The surface covered by this binder runs across strands, loops and short helical stretches of a thioredoxin family protein from Cyanophyceae, and mixes charged side chains with nonpolar patches. The binder was a 66-residue miniprotein. All structures and binding outcomes here were estimated by computation and have not been measured.

Target: MTSLELTPTAIGSYAPDFEIRGTDSEVHHLARYLEKFKAVAVVFMANTSTDVKMYIEQLKTLQNSLQGQGFTLIGINPHDGNQDPSESFENMKKFATEQKLNFPYLWDSTQDVTRSFGATKIPTVFLLDATSKVRYRGAIDDNSPTGVKEEYLVKAIAALLKGEEIETTTTEAVGSEVRWR

Starting binder: MLELSYLFSEEEVEDLFRSPDFEAAMERAFERKQAYMRKYGWGRLRQTQEAFKRRLKRLRELYLEQ

Here is the predicted structure of the unmutated complex.
């Protein structure tokens, strides 16, 4: 059960804007991505999350296969390196290099972006369309013990890119809690 | 401050963060952000004044600690 003080951004509502620094030392603006891409998936992630580590190769494969079709991932780390040095911006850079990330990995240094999206679990995904509306939010997949049976994010992206209705628009994100400052 | 460079020069950031009436300065900064977003067609993206002020307060803390 997520905290009642945070409400995830609703399906069909406009996404929060952001302009935050990535591991490439550049500032990334959501607005600029929405000018370039038909679909943007924002993934709240962290260097030390075992759940994120289990998904990282799947995310990289998804990025590689779909980025030429008007899709991109954007990873956002909400954690404070002063509370946990392994989550420092310098360690985010190391993580991006070591994992060979093929999508932007940004630091929400104020935690305001994370709070505005209403993400409380890592990982949590918000899929945005080109008009900046949230079209899917929740988990990457169902993470079934007997093997993944529901590819929530992949199906949502495919439907969005084809201009079709997304069958499942909201799922429960499961993972570690966002650690607030 | 690089995070604000699309809206403000470094001199303007200094004036913002050292303003004697920071609350009013933040409100003017939010108006500038809104105008920027409307000018470039992104007025539909959500940003509330409250959220922007929280961001500015945190950025100011980081700026002044240097």
């Amino acid at each position: 059960m997520t905290s009642l003080e945070l409400t995830p951004t609703a399906i069909g509502s406009y996404a929060p804007d952001f302009e935050i620094r990535g591991t490439d030392s550049e500032v990334h603006h959501l607005a600029r991505y929405l000018e370039k891409f038909k679909a943007v998936a924002v993934v709240f992630m962290a260097n030390t999350s075992t759940d994120v580590k289990m998904y990282i190769e799947q995310l990289k494969t998804l990025q590689n296969s779909l980025q030429g079709q008007g899709f991109t991932l954007i990873g956002i780390n909400p954690h404070d390196g002063n509370q946990d040095p392994s989550e420092s911006f310098e360690n985010m850079k190391k993580f991006a290099t070591e994992q060979k990330l093929n999508f932007p990995y940004l630091w929400d240094s104020t935690q305001d972006v994370t709070r505005s999206f209403g993400a409380t679990k890592i990982p949590t995904v918000f899929l945005l369309d080109a008009t900046s509306k949230v079209r899917y939010r929740g988990a990457i997949d169902d993470n079934s013990p007997t093997g993944v049976k529901e590819e929530y994010l992949v199906k949502a992206i495919a439907a969005l890119l084809k201009g079709e209705e997304i069958e499942t628009t909201t799922t429960e994100a499961v993972g570690s809690e966002v650690r607030w400052r | 401050m690089l995070e604000l460079s699309y809206l403000f020069s470094e001199e303007e950031v200094e004036d913002l963060f050292r303003s004697p009436d920071f609350e009013a300065a933040m409100e003017r900064a939010f108006e500038r952000k809104q105008a920027y977003m409307r000018k470039y067609g992104w007025g539909r993206l959500r940003q509330t004044q409250e959220a922007f002020k929280r961001r500015l307060k945190r950025l100011r803390e980081l700026y002044l600690e240097q």

Each round changed two binder residues in the template, the best design up to that point.

## Round 1: positions 44 and 55

Arg44Glu replaced a loop residue lying against the target's Tyr14. Arg55Glu, in the third helix, replaced one that paired with the target's Glu19 and touched its Asp112. With both in place, the binder was predicted to underperform the template. No reliable pose emerged. A carboxylate between two target acids would plausibly be repelled, though either change could have been responsible.

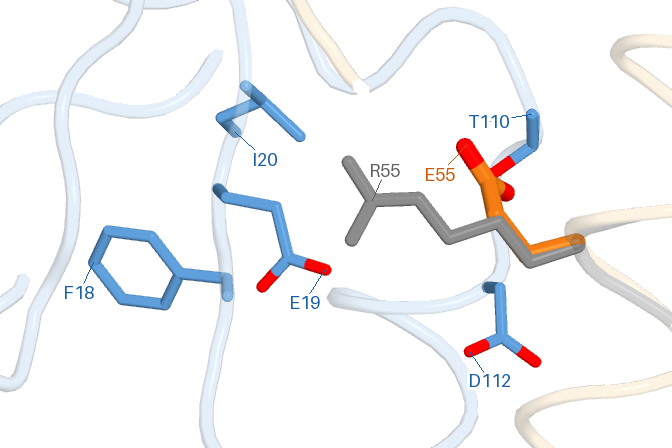
Arg55Glu laid onto the earlier pose near the target's Glu19 and Asp112, with the old side chain gray, the new one orange and target residues blue. Here and below, any dashes link polar atoms that lie close in one sampled model; the text goes by what most predictions agree on, which may be fewer bonds.

## Round 2: positions 59 and 62

Leu59Lys and Leu62Tyr altered third-helix leucines that grazed the target's Thr110 and Ser109, respectively. This binder was a weaker predicted hit than the template. Its placement was uncertain, and such marginal contacts do not explain the loss.

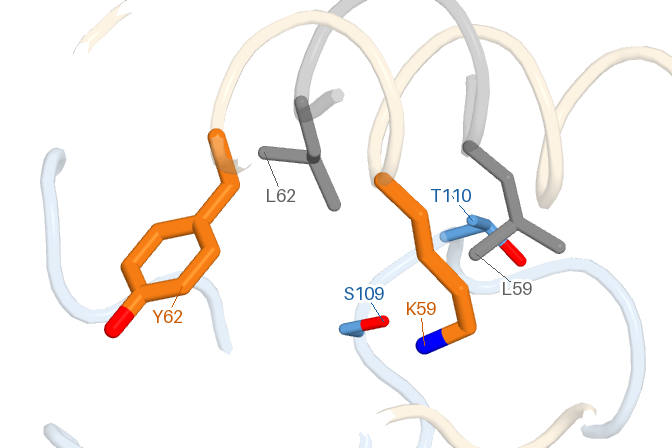
Leu59Lys and Leu62Tyr beside the target's Ser109 and Thr110.

## Round 3: positions 3 and 46

Glu3Arg reversed a charge that paired with the target's Arg21. Arg46His replaced a loop residue that hydrogen-bonded to the target's Thr9 and Ser116 backbone, rested on Pro16, and joined main chain to main chain with Ala15 and Asp17. The pair ranked below the template in the predictions, without a dependable pose. Arginine facing arginine may have been unfavorable, and histidine probably lacked the reach of the side chain it replaced.

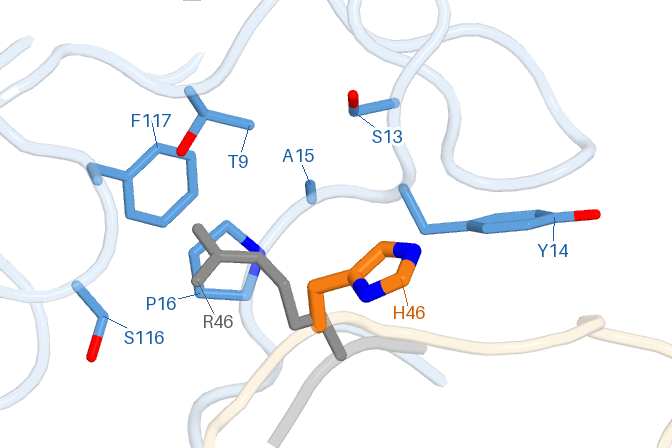
Arg46His near the target's Thr9, Pro16 and Ser116.

## Round 4: positions 3 and 46

Glu3Asp shortened the partner of the target's Arg21, while Arg46Glu put an acid in the site by its Thr9 and Ser116. For binding, the combination was computed to be detrimental. Again the complex could not be modelled with confidence. Glutamate cannot donate arginine's hydrogen bonds, and aspartate may have fallen short of its partner, but the two effects were not separated.

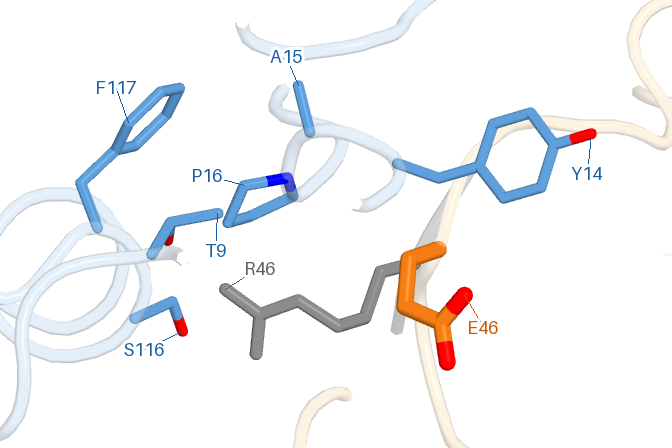
Arg46Glu near the target's Thr9, Tyr14 and Ser116.

## Round 5: positions 39 and 49

Lys39Glu and Gln49Lys affected second- and third-helix residues with no lasting target contact. So changed, the binder was expected to match the template. Neither new side chain engaged the target, which probably explains the tolerance, although the binder's Arg55 gained a backbone hydrogen bond with the target's Asp112. The starting design remained the template.

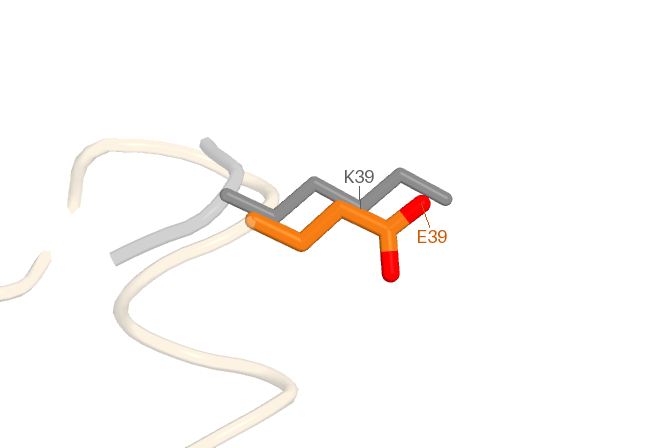
Lys39Glu, with no target residue close enough to be drawn.

## Round 6: positions 37 and 42

Met37Arg replaced a second-helix residue resting on the target's Asp17, and Trp42Tyr a loop residue against its Ala31 and Glu35. The result was a stronger predicted hit and became the template. Arg37 formed a salt bridge with Asp17, while Tyr42 lay against the target's Ala31 and Arg32, hydrogen-bonding to the latter. Giving the acid a positive partner was a likely benefit, though the tyrosine may have contributed.

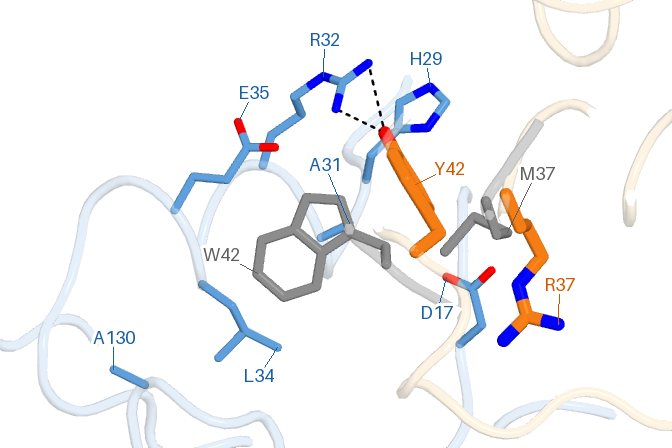
Trp42Tyr and Met37Arg with the target's Asp17, Ala31, Arg32 and Glu35.

## Round 7: positions 40 and 42

Tyr40His changed a second-helix residue that only brushed the target's Glu35. Tyr42Trp restored the original ring in place of the tyrosine bonded to the target's Arg32. The pair outperformed the template in the predictions and was carried forward. His40 stayed peripheral, whereas Trp42 kept the packing on Ala31 and Arg32 and hydrogen-bonded to Glu35. The indole may have suited this helix by offering both a broad face and a donor. The gain came even though the binder's Lys33 lost its salt bridge to the target's Asp17.

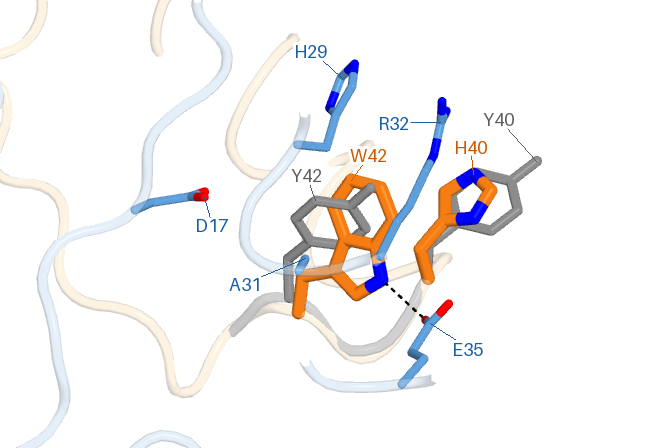
Tyr42Trp and Tyr40His with the target's Ala31, Arg32 and Glu35.

## Round 8: positions 2 and 55

Leu2Glu replaced a residue lying on the target's Arg21 and Val27. Arg55Tyr removed a salt bridge to the target's Glu19 from a position that also bonded to that residue's backbone and contacted Thr110 and Asp112. Together they were predicted to benefit binding, and both entered the template. Glu2 still touched Val27. Tyr55 kept the backbone hydrogen bond and packed against the target's Glu19 and Ile20, while the binder's Ala51 and Arg54 settled against Asp112. Aromatic packing may have outweighed the lost ion pair.

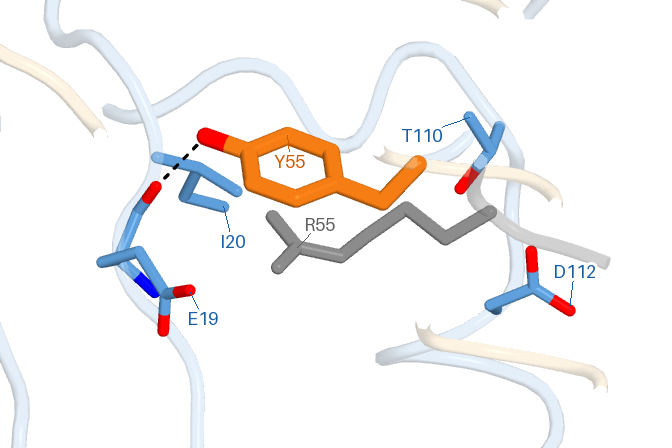
Arg55Tyr among the target's Glu19, Ile20, Thr110 and Asp112.

## Round 9: positions 36 and 46

Tyr36Glu altered a second-helix residue in faint contact with the target's Arg32. Arg46Lys kept the charge of the residue bonded to the target's Thr9, Tyr14, Ala15 and Asp17. With these changes, the binder was predicted to fall far below the template. It adopted a different pose, with Glu36 pairing with the target's Lys100, and Lys46 meeting the target's Met54, Tyr55 and Asp141. Charge alone may not replace arginine's branched set of donors, although Tyr36Glu could share the blame.

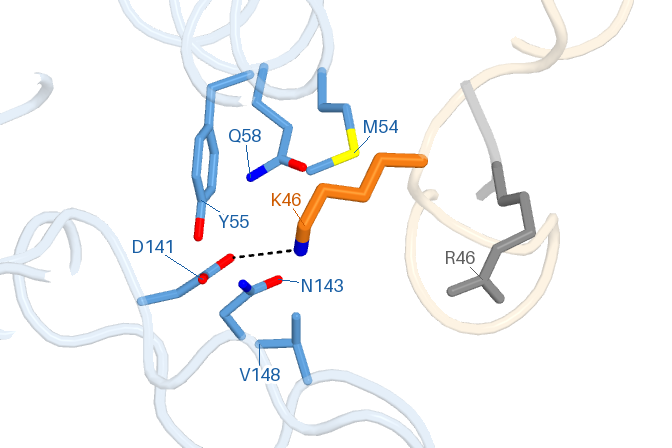
Arg46Lys, with the old binder laid onto the new pose, near the target's Met54, Tyr55 and Asp141.

## Round 10: positions 23 and 50

Glu23Ser and Glu50Pro changed second- and third-helix residues, neither in regular contact with the target. This was a much weaker predicted hit than the template, with no convincing pose. Proline lacks the amide hydrogen that helices rely on, so it may have distorted the third helix.

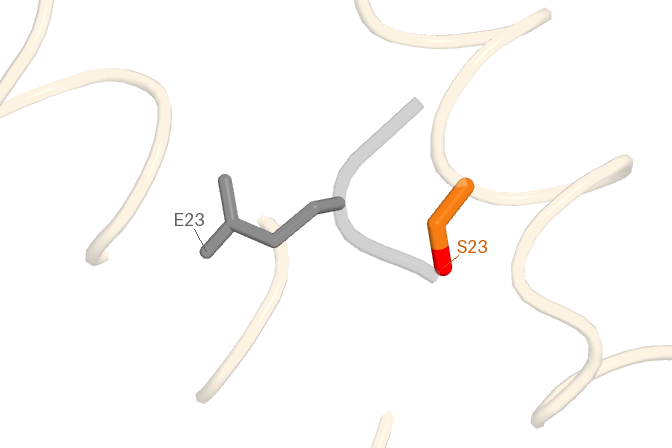
Glu23Ser laid onto the earlier pose, with no target residue near enough to show.

## Round 11: positions 10 and 20

Glu10Arg, in the first helix, and Pro20Gly, in the following loop, also involved residues without steady target contacts. Their computed standing was far below the template's, and the pose was unresolved. Contacts offer no explanation, but glycine could have loosened the link between helices.

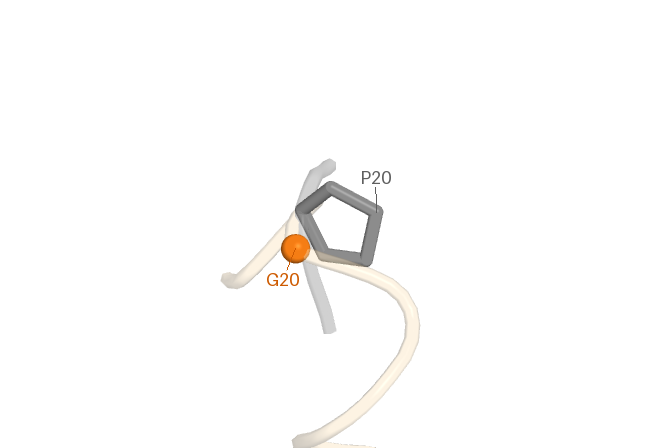
Pro20Gly laid onto the earlier pose, with no target residue within drawing range.

## Round 12: positions 20 and 26

Pro20Gly was next paired with Met26Leu in the second helix, where the methionine likewise had no consistent target partner. The predicted effect on binding was severely detrimental, and no trustworthy pose was found. Two large losses sharing Pro20Gly suggested a structural role for the proline, though it was never changed alone.

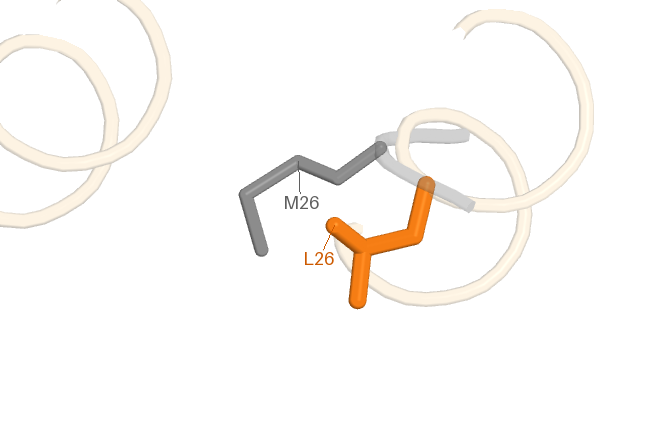
Met26Leu laid onto the earlier pose, with no target residue close enough to appear.

## Round 13: positions 3 and 52

Glu3Gln neutralized a residue that paired with the target's Arg21 and lay on its Val27. Phe52Tyr added a hydroxyl to a third-helix ring skimming the target's Glu19. With both present, the binder was expected to underperform the template by a wide margin. Gln3 made only glancing contacts, Tyr52 remained marginal, and the binder's Tyr55 lost its packing on the target's Ile20. The missing salt bridge was a plausible cause, consistent with rounds 3 and 4.

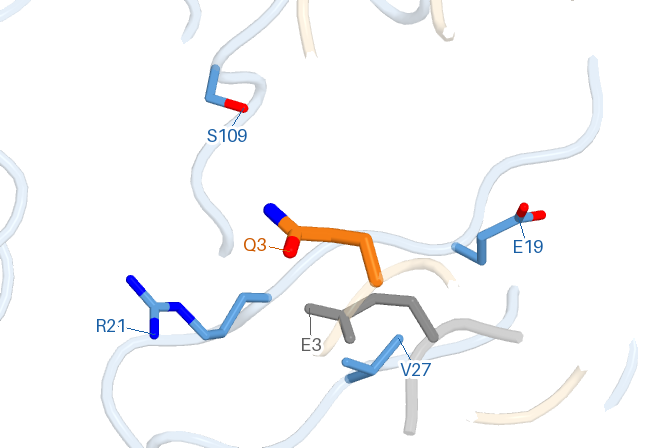
Glu3Gln near the target's Glu19, Arg21, Val27 and Ser109.

## Round 14: positions 49 and 55

Gln49Lys revisited a position away from the target, while Tyr55Arg removed the ring lying on the target's Glu19 and Ile20. The variant was a weaker predicted hit than the template. Arg55 regained the salt bridge to Glu19 but did not pack on Ile20, and the binder's Ala51 and Arg54 lost their packing against the target's Asp112. Since Lys49 made no steady contact and had been tolerated in round 5, losing the tyrosine was the likelier cause.

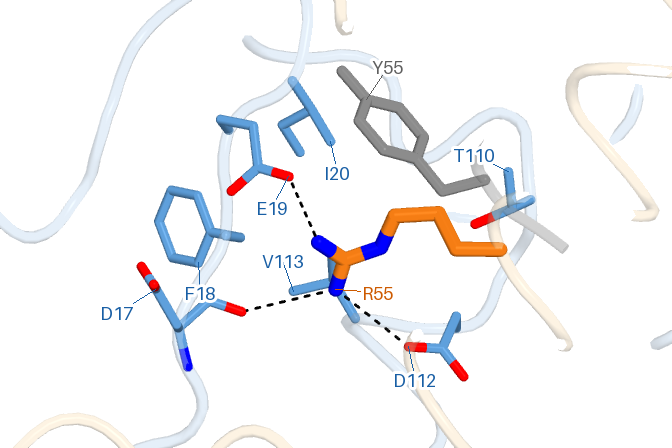
Tyr55Arg among the target's Glu19, Ile20, Thr110 and Asp112.

## Round 15: positions 47 and 62

Gln47Glu, in a loop, and Leu62Glu, in the third helix, replaced residues with no stable target contact in this template. The pair ranked above the template in the predictions and was kept. Glu62 stayed clear of the target, and Glu47 approached the like-charged target residue Glu19. The binder's Arg58 gained contact with the target's Ser109, while its Tyr55 lost packing on Glu19. These contacts do not readily explain the improvement.

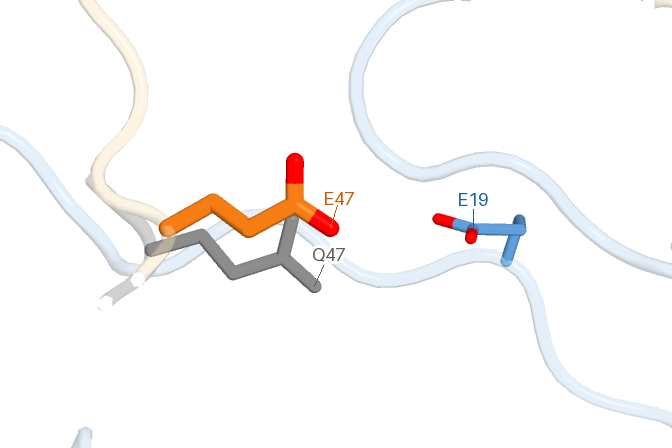
Gln47Glu near the target's Glu19.

## What the target asks of a binder

The best design overall came from round 15. It carried Leu2Glu, Met37Arg, Tyr40His, Gln47Glu, Arg55Tyr and Leu62Glu, and was predicted to bind far better than the start, with a confidently modelled interface.

Final binder: MEELSYLFSEEEVEDLFRSPDFEAAMERAFERKQAYRRKHGWGRLRETQEAFKRYLKRLREEYLEQ

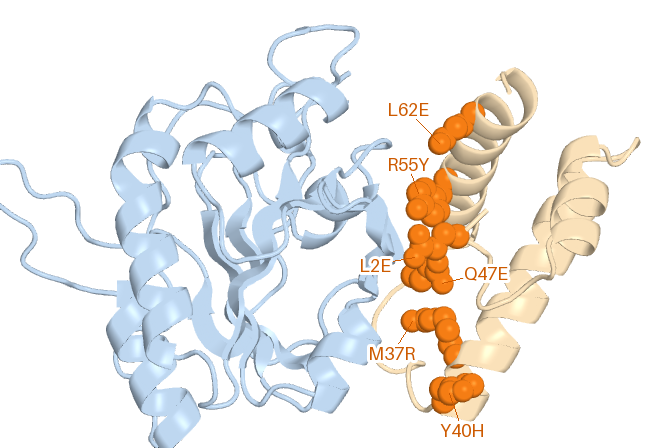
The final complex, with the target pale blue, the binder pale orange and side chains differing from the start as orange spheres.

The predictions favored a central binder loop with arginine at 46, bonding to the target's Thr9 and nearby backbone, and tryptophan at 42, lying on its Ala31 and Arg32 and bonding to Glu35. Between them, the untested Leu45 supplied nonpolar packing on the target's Ala15, Ala31 and Leu34.

Around that loop, the models favored complementary charges. In the final complex, the binder's Glu2 and Glu3 paired with the target's Arg21, and its Lys33, Arg37 and Arg54 with the target's Glu19, Asp17 and Asp112, respectively. At binder position 55, they preferred a tyrosine that packed on the target's Ile20 and bonded to the Glu19 backbone.

Bearing in mind that every change came paired, the predictions argued against replacing the binder's Arg46 or Glu3 even conservatively, placing an acid at 55, introducing proline into the third helix, or exchanging Pro20 for glycine.